Student: What surface of this bacterial riboflavin kinase does the nanobody cover?

Target sequence: MQTVTGIITPHRGRGTRLGVPTINLPAPADIPDGVYAGYVQHQSNRYPAAVFVGAAITFGEQDRQIEAHIIDQTITLTGAVTIDLIKCIRPNQRFPNSEQLQQQMQSDIRVIKQCLQELSQNN

Starting nanobody: EVQLVESGGGQVETGGSLRLSCQASGSYFFLYAIAWFRQRPGKEREFVATIIPFSDTTTYGSSVKGRFTISRDNAKSTVYLQMNSLKPEDTAVYYCYAERGSGESWGQGTQVTVSS

Structure prediction before any mutation:
């Protein structure tokens, strides 16, 4: 299990952040690219998450990033977070269009939920 | 960054219905949490509804819960707000809003007017 910590700042300007389940942090060099089952920890709460590591994961980002998508929650997070990378479920892949990427990510969510459920039952 | 264009506003009588659309352009729309906000005359923008990526879990403001329904069609890069049982208090400019990580984007708004 590898962990990454970071700080989430509120949106500036007009906005209160709304239940945004996505967290982006710089990726440490020692964490391999891939799609991981993981958790986001915040203020004594631990949320199942899909965690994407790599440069090709999001438009507009050129450096390696960790992007964590909290599963099935509408929550607002600010301040310190910890991302736990539990298990790599697959390597990154290129997709010809966004529809195929979306379909794969939906499948990833199902695999991640099952993975995390099985691990929690064995502990 | 995603760009958002709202449509479907107009005038409707009390008790009527309207369906707003928010058309997104740009990459990876399905990764964004999408929300509707509204600004009633003389008031600050207020939250109406949100839908998050993947699970499509939704949350509603208390004043619209049970009357409004948010939905998304990722194939069309579109989010909808179905507004039923409209009241004069629902008269506002309705804004589409997209959020992902630290990034956010707003549409230009569409006017909804509910006459008594």
């Amino acid at each position: 299990m590898q962990t990454v910590t970071g700080i989430i700042t509120p949106h500036r300007g007009r906005g209160t952040r709304l239940g945004v389940p996505t967290i982006n942090l710089p990726a440490p060099a020692d964490i391999p690219d891939g799609v991981y089952a993981g958790y986001v920890q915040h203020q004594s709460n631990r949320y199942p998450a899909a965690v994407f590591v790599g440069a090709a994961i999001t438009f507009g980002e050129q450096d390696r990033q960790i992007e964590a998508h909290i599963i099935d929650q509408t929550i607002t997070l600010t301040g310190a977070v910890t991302i736990d990378l539990i298990k790599c479920i697959r390597p990154n892949q290129r997709f010809p269009n966004s529809e195929q990427l979306q379909q794969q990510m939906q499948s990833d969510i199902r695999v991640i939920k099952q993975c995390l459920q099985e691990l929690s039952q064995n502990n | 960054e995603v760009q958002l264009v709202e449509s479907g506003g107009g005038q409707v009588e009390t008790g009527g219905s309207l369906r707003l659309s928010c058309q997104a352009s740009g990459s990876y729309f399905f990764l964004y949490a999408i929300a509707w906000f509204r600004q009633r005359p003389g008031k600050e923008r207020e939250f109406v509804a949100t839908i998050i990526p993947f699970s499509d879990t939704t949350t509603y403001g208390s004043s619209v819960k049970g009357r409004f329904t948010i939905s998304r069609d990722n194939a069309k890069s579109t989010v909808y707000l179905q507004m039923n049982s409209l009241k004069p208090e629902d008269t506002a400019v309705y804004y589409c809003y997209a959020e992902r990580g630290s990034g956010e984007s707003w549409g230009q708004g569409t006017q909804v007017t509910v006459s008594s």

Tutor: It spans the target helix bearing L101, Q102, M105 and I109, a strand with E67 and H69, the loop from D72 to T74, and a stretch around L18. Numbering runs sequentially along each chain, with no antibody scheme. Every structure and binding outcome here comes from a prediction model, not from measurement.

Student: What happens with Y28S in CDR1 and T57N in CDR2?

Tutor: The pair is predicted to be harmful. Binder Y28 rests against target F59 and L101, while binder T57 only grazes target D72 and T74. Serine may give up useful hydrophobic contact, but the variant has no reliable pose, and neither substitution can be blamed alone.

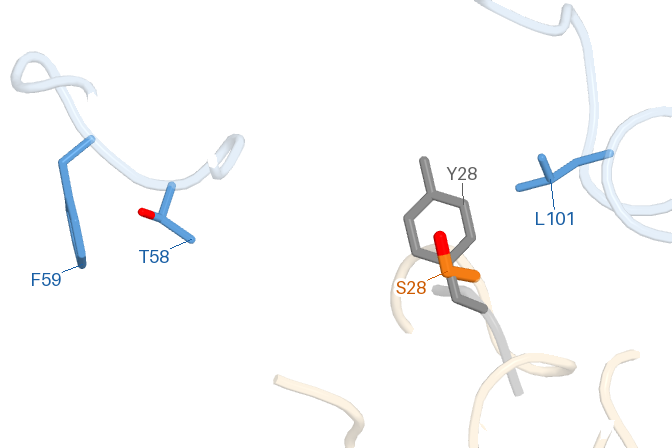
Y28S near target T58, F59 and L101, with the old side chain gray, the new one orange and target residues blue. Each close-up shows one of several predicted models, with close polar atoms joined by dashes; the text goes by what most predictions agree on, which may be fewer bonds.

Student: And G103D, in CDR3?

Tutor: It is predicted to be neutral, so the starting design stays. The glycine brushes target H11, the aspartate brushes target F59, and binder S102 loses a backbone hydrogen bond to H11. That bond seems dispensable.

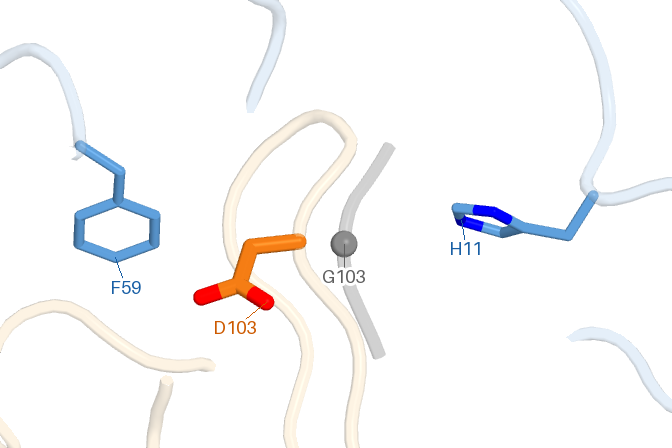
G103D with target H11 and F59.

Student: How about F54Y and S55G in CDR2, with E104D in CDR3?

Tutor: Predicted binding is weaker. Binder F54 lies against target H69, M105 and I109, binder S55 hydrogen-bonds to target D72, and binder E104 touches target H11. The variant puts a hydroxyl by a largely nonpolar patch, removes another from beside D72 and shortens an acid. Any of these could matter, and its placement is uncertain.

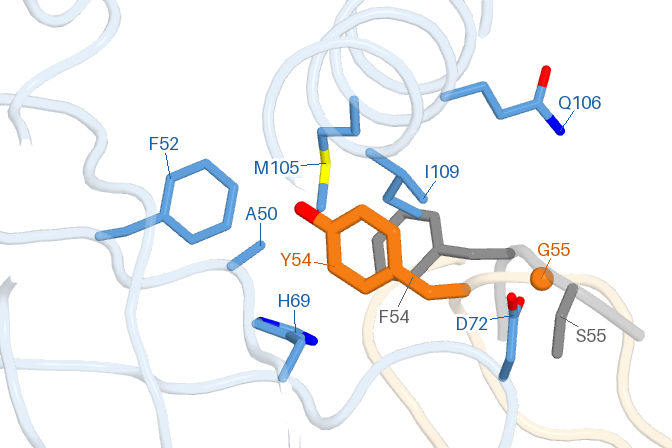
F54Y and S55G near target H69, D72, M105 and I109.

Student: What does I52M do in CDR2?

Tutor: It is inferior by the score. The isoleucine nestles against target P21, D72, Q73 and T74, whereas methionine yields no dependable pose. Both are hydrophobic, so the compact, branched shape may be what fits.

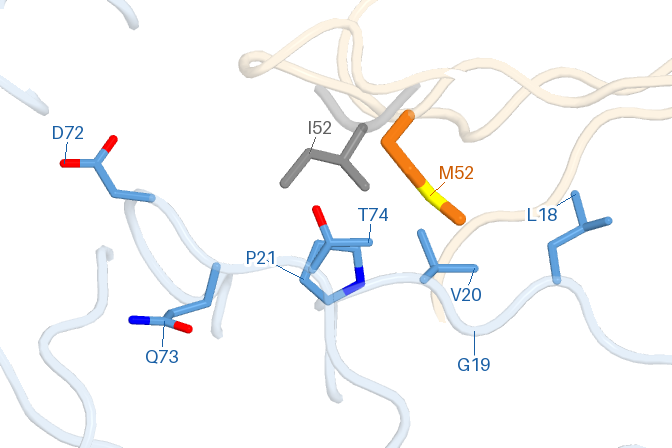
I52M beside target P21, D72, Q73 and T74.

Student: And S55Y?

Tutor: That is predicted to be deleterious. Serine sits close to target D72 and hydrogen-bonds to it. Tyrosine also has a hydroxyl, but on a long, bulky side chain that probably cannot keep this geometry. The model cannot place the variant with confidence.

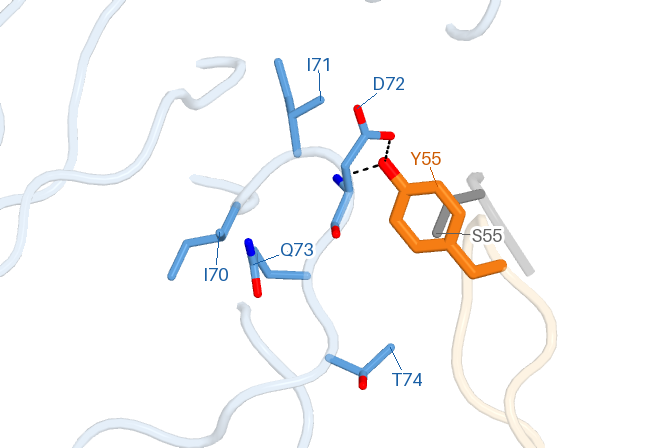
S55Y by the target stretch from I70 to T74.

Student: What about L31E, in CDR1?

Tutor: Weaker binding is predicted. Leucine covers target H69 and M105. No trustworthy pose emerges for glutamate, but burying a charge there, near the target's acidic E67, would plausibly be costly.

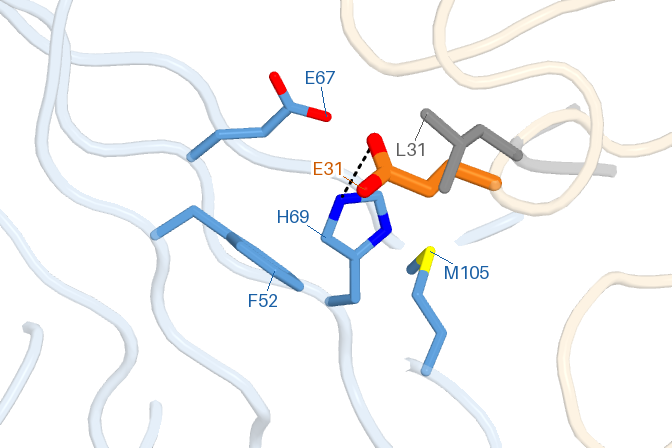
L31E with target F52, E67, H69 and M105.

Student: How does F54W fare?

Tutor: It is predicted to be harmful. The phenylalanine's contacts with target H69, M105 and I109 give way to an unresolved arrangement. Alongside the tyrosine variant, this suggests little room for a larger ring.

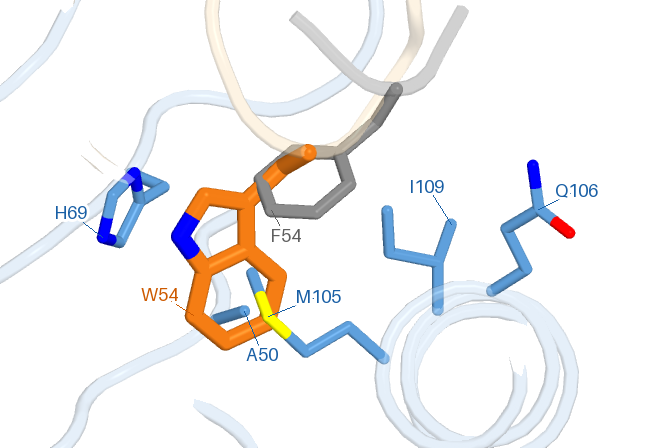
F54W near target H69, M105 and I109.

Student: What of S27M in CDR1 with R100H in CDR3?

Tutor: Together they are inferior by the score, and the pose is uncertain. Binder S27 has no steady contact, while binder R100 forms a salt bridge with target E67. Histidine is shorter and mostly uncharged, making it the likelier cause, though the pair cannot prove that.

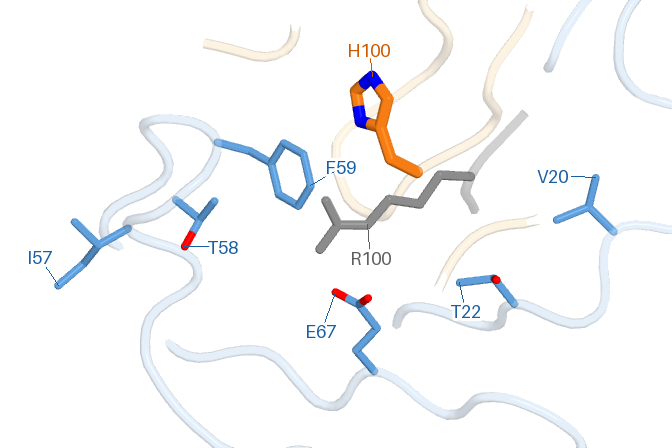
R100H near target T22, I57 and E67.

Student: Next, Y28Q and A33D in CDR1, with Y97R in CDR3?

Tutor: Predicted binding is much weaker. Binder Y28 meets target F59 and L101, binder A33 skims target P21, and binder Y97 leans on target L18. All become polar or charged beside nonpolar partners, which may explain the drop, although there is no reliable pose to inspect.

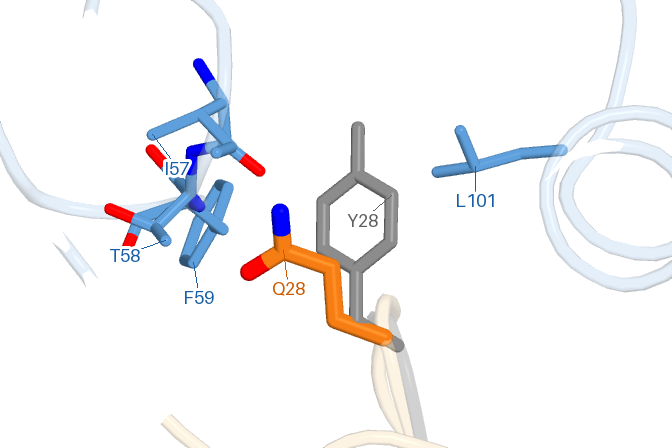
Y28Q, laid onto the earlier design's pose, near target F59 and L101.

Student: And Y28H, Y97T and E104D?

Tutor: This set is predicted to be deleterious, with no well-defined pose. Each side chain shrinks, perhaps withdrawing from target F59 and L101, from L18 and from H11, respectively. Their separate effects are unknown.

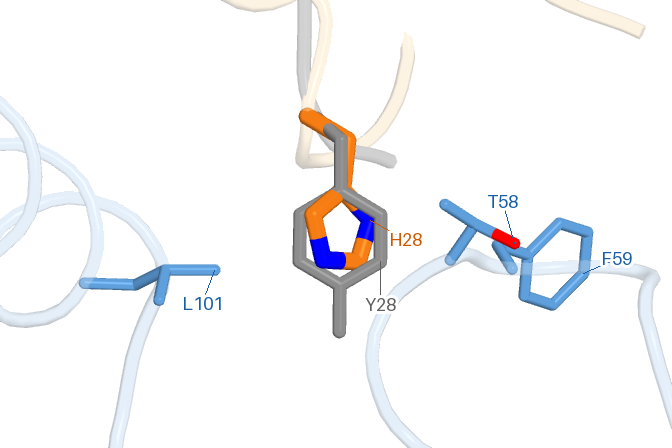
Y28H, laid onto the earlier design's pose, with target T58, F59 and L101.

Student: What does R100L do alone?

Tutor: It weakens predicted binding. Leucine cannot form the salt bridge to target E67, and the variant finds no convincing placement. With the histidine variant, this suggests a need for arginine's charge and reach.

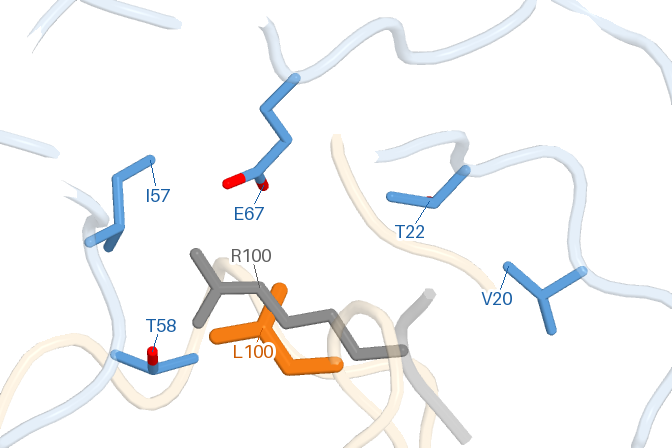
R100L near target V20, T22, I57 and E67.

Student: How about F30V, L31T and A35I, all in CDR1?

Tutor: They are predicted to be harmful. Binder F30 lies along target S98, L101, Q102 and M105, binder L31 covers target H69 and M105, and binder A35 just reaches target L18. Valine and threonine may leave gaps, or isoleucine may crowd its neighbors. The pose is too uncertain to tell.

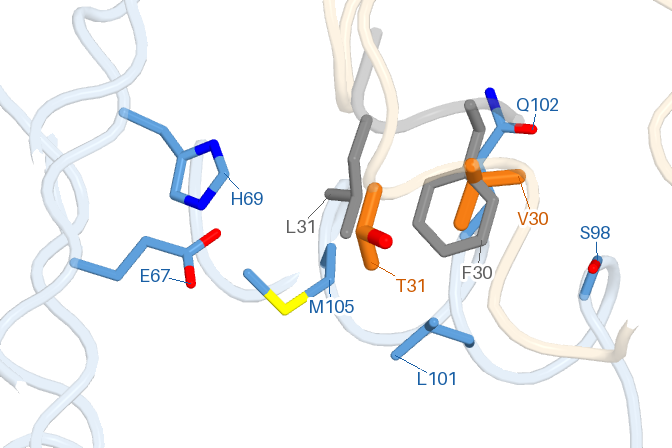
F30V and L31T beside target H69, L101, Q102 and M105.

Student: What about F30I, F54I and G103D?

Tutor: Predicted binding is much stronger, and this becomes the best design so far. The nanobody shifts. Binder I30 leaves target S98 and L101, keeps Q102 and M105, reaches Q106 and I109, and makes a backbone hydrogen bond to Q102. Binder I54 keeps target H69 and I109, gives up M105 and adds a backbone hydrogen bond to K113. Binder D103 has no steady contact.

Elsewhere, binder Y28 gains target M105 and binder L31 gains target F52, while binder T59 loses its hydrogen bond to target T74. Replacing flat rings with branched chains may let the loops settle along the helix, but this variant cannot divide the credit.

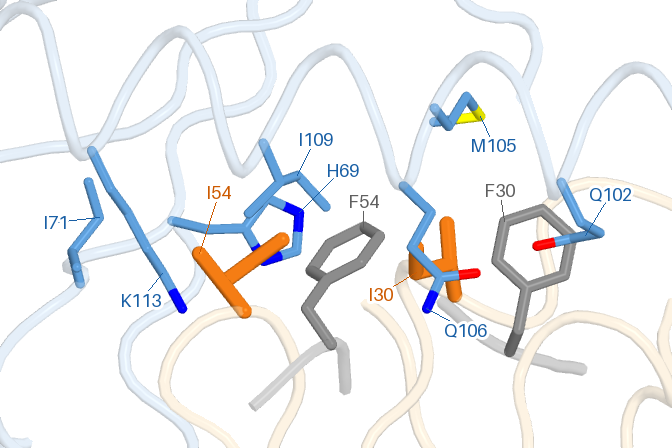
F30I and F54I with target H69, Q102, M105, Q106, I109 and K113.

Student: On that design, what do Y97K and S102A do in CDR3?

Tutor: They are predicted to be strongly deleterious. Binder Y97 lies against target R17 and L18, whereas lysine only hydrogen-bonds to the backbone of target T16. Binder position 102 has no steady contact either way. Losing the ring and bringing a positive charge near R17 is a plausible cause, though not an isolated one.

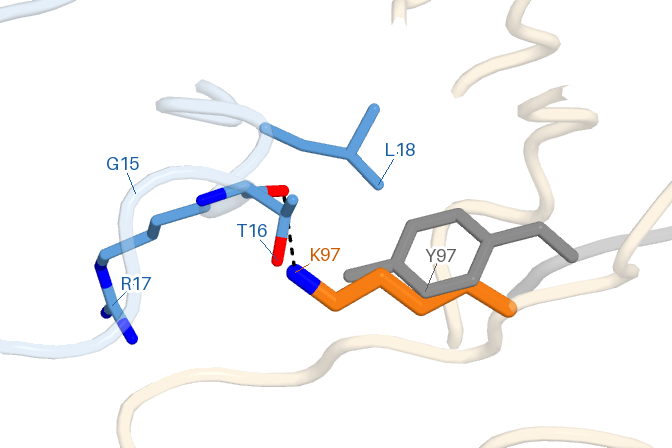
Y97K near target T16, R17 and L18.

Student: And I34M, in CDR1?

Tutor: It is predicted to be helpful and is carried forward. Neither side chain steadily touches the target. Binder R100 gains a hydrogen bond to the backbone of target A56, and binder F37 loses target R17. The effect may be indirect, since the contacts don't really explain it.

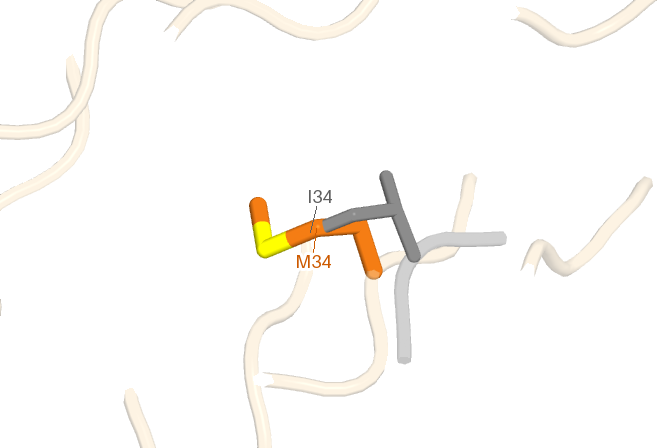
I34M, with no target residue close enough to be drawn.

Student: What happens with P53L in CDR2, plus Y97F and G101A in CDR3?

Tutor: They are far inferior by the score, with no credible pose. Binder P53 touches target V20 and H69, and binder Y97 now hydrogen-bonds to target R17, which phenylalanine's side chain cannot do. Binder G101 passes close to target H11, R14, T22 and N24. Replacing proline or glycine could also reshape a loop, so the cause stays open.

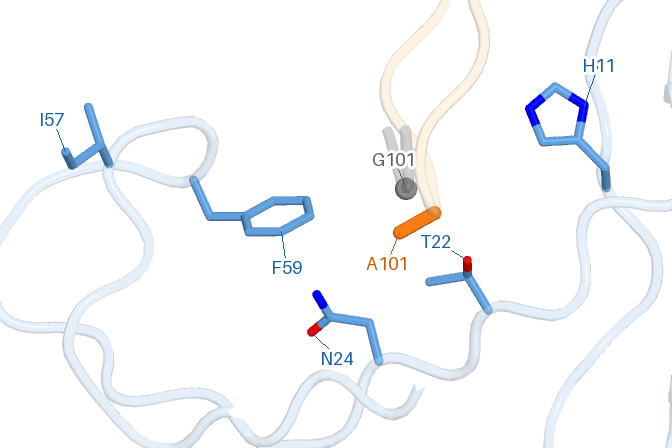
G101A near target H11, T22 and N24.

Student: What about I30F, restoring the original residue?

Tutor: Predicted binding is much weaker. The pose shifts, and phenylalanine touches target L101, Q102 and M105 but loses Q106, I109 and the backbone hydrogen bond. Binder Y28 also loses target A55 and M105, and binder L31 loses target H69. This single substitution shows that I30 matters in this background, probably by seating all of CDR1.

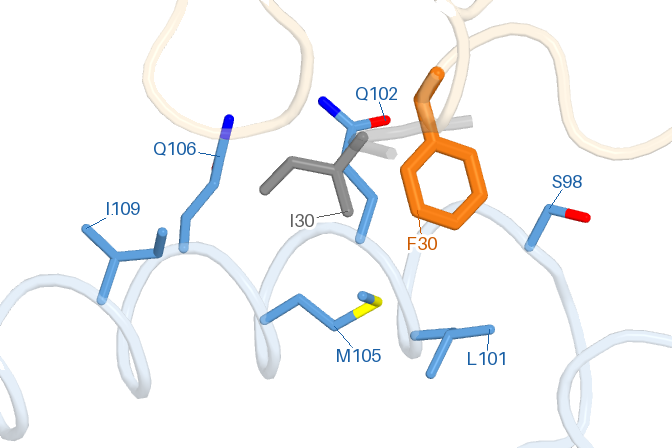
I30F along target L101, Q102, M105, Q106 and I109.

Student: And S27E in CDR1 with T57I in CDR2?

Tutor: The pair is predicted to be beneficial and is kept. Binder position 27 only brushes target L101 and Q102, before and after. Binder T57 grazes target T74, whereas isoleucine lies against D72, Q73 and T74, and binder S55 gains a hydrogen bond to the D72 backbone. Binder Y97 and E104 lose packing and a salt bridge, respectively, with target R17. The added packing at binder position 57 is the likelier source of the gain, but it is not tested alone.

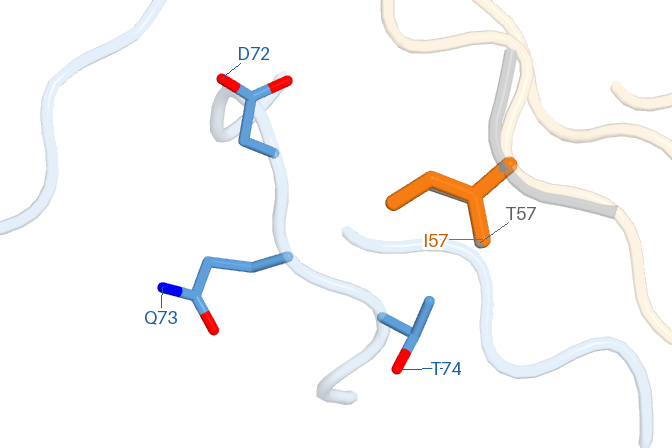
T57I beside target D72, Q73 and T74.

Student: Which design comes out best overall?

Tutor: That one, carrying S27E, F30I, I34M, F54I, T57I and G103D. Its predicted binding is much stronger than the starting design's, and its interface is modelled with confidence.

Final nanobody: EVQLVESGGGQVETGGSLRLSCQASGEYFILYAMAWFRQRPGKEREFVATIIPISDITTYGSSVKGRFTISRDNAKSTVYLQMNSLKPEDTAVYYCYAERGSDESWGQGTQVTVSS

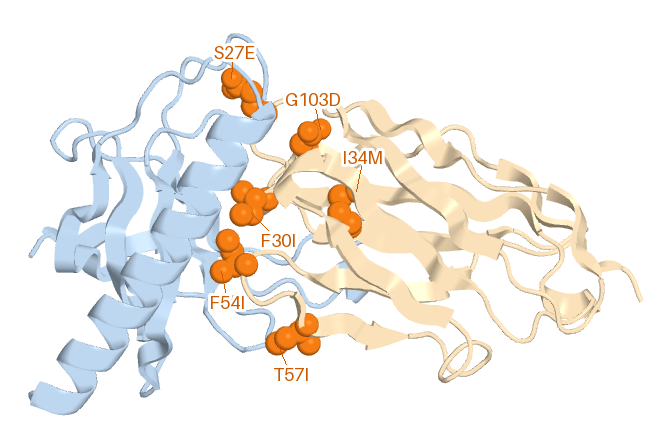
The whole final complex, with the target pale blue, the binder pale orange and side chains that differ from the start as orange spheres.

Student: So what does this target want from a binder?

Tutor: The predictions favor a hydrophobic face over the target helix and neighboring F52 and H69, formed by binder Y28, I30, L31 and I54. Isoleucine over phenylalanine at binder position 30 is the best-supported choice. Around target P21 and the D72 to T74 loop, they favor branched side chains at binder positions 52 and 57, with a small serine at 55. They also favor binder R100 pairing with target E67, binder Y97 covering target L18, and binder M34 away from the interface.

They disfavor larger rings at binder position 54, bulk at 55, methionine at 52, an acid at 31 and loss of the arginine at 100. Replacing binder Y28 or Y97 also looks unwise, though that evidence comes only from combined substitutions.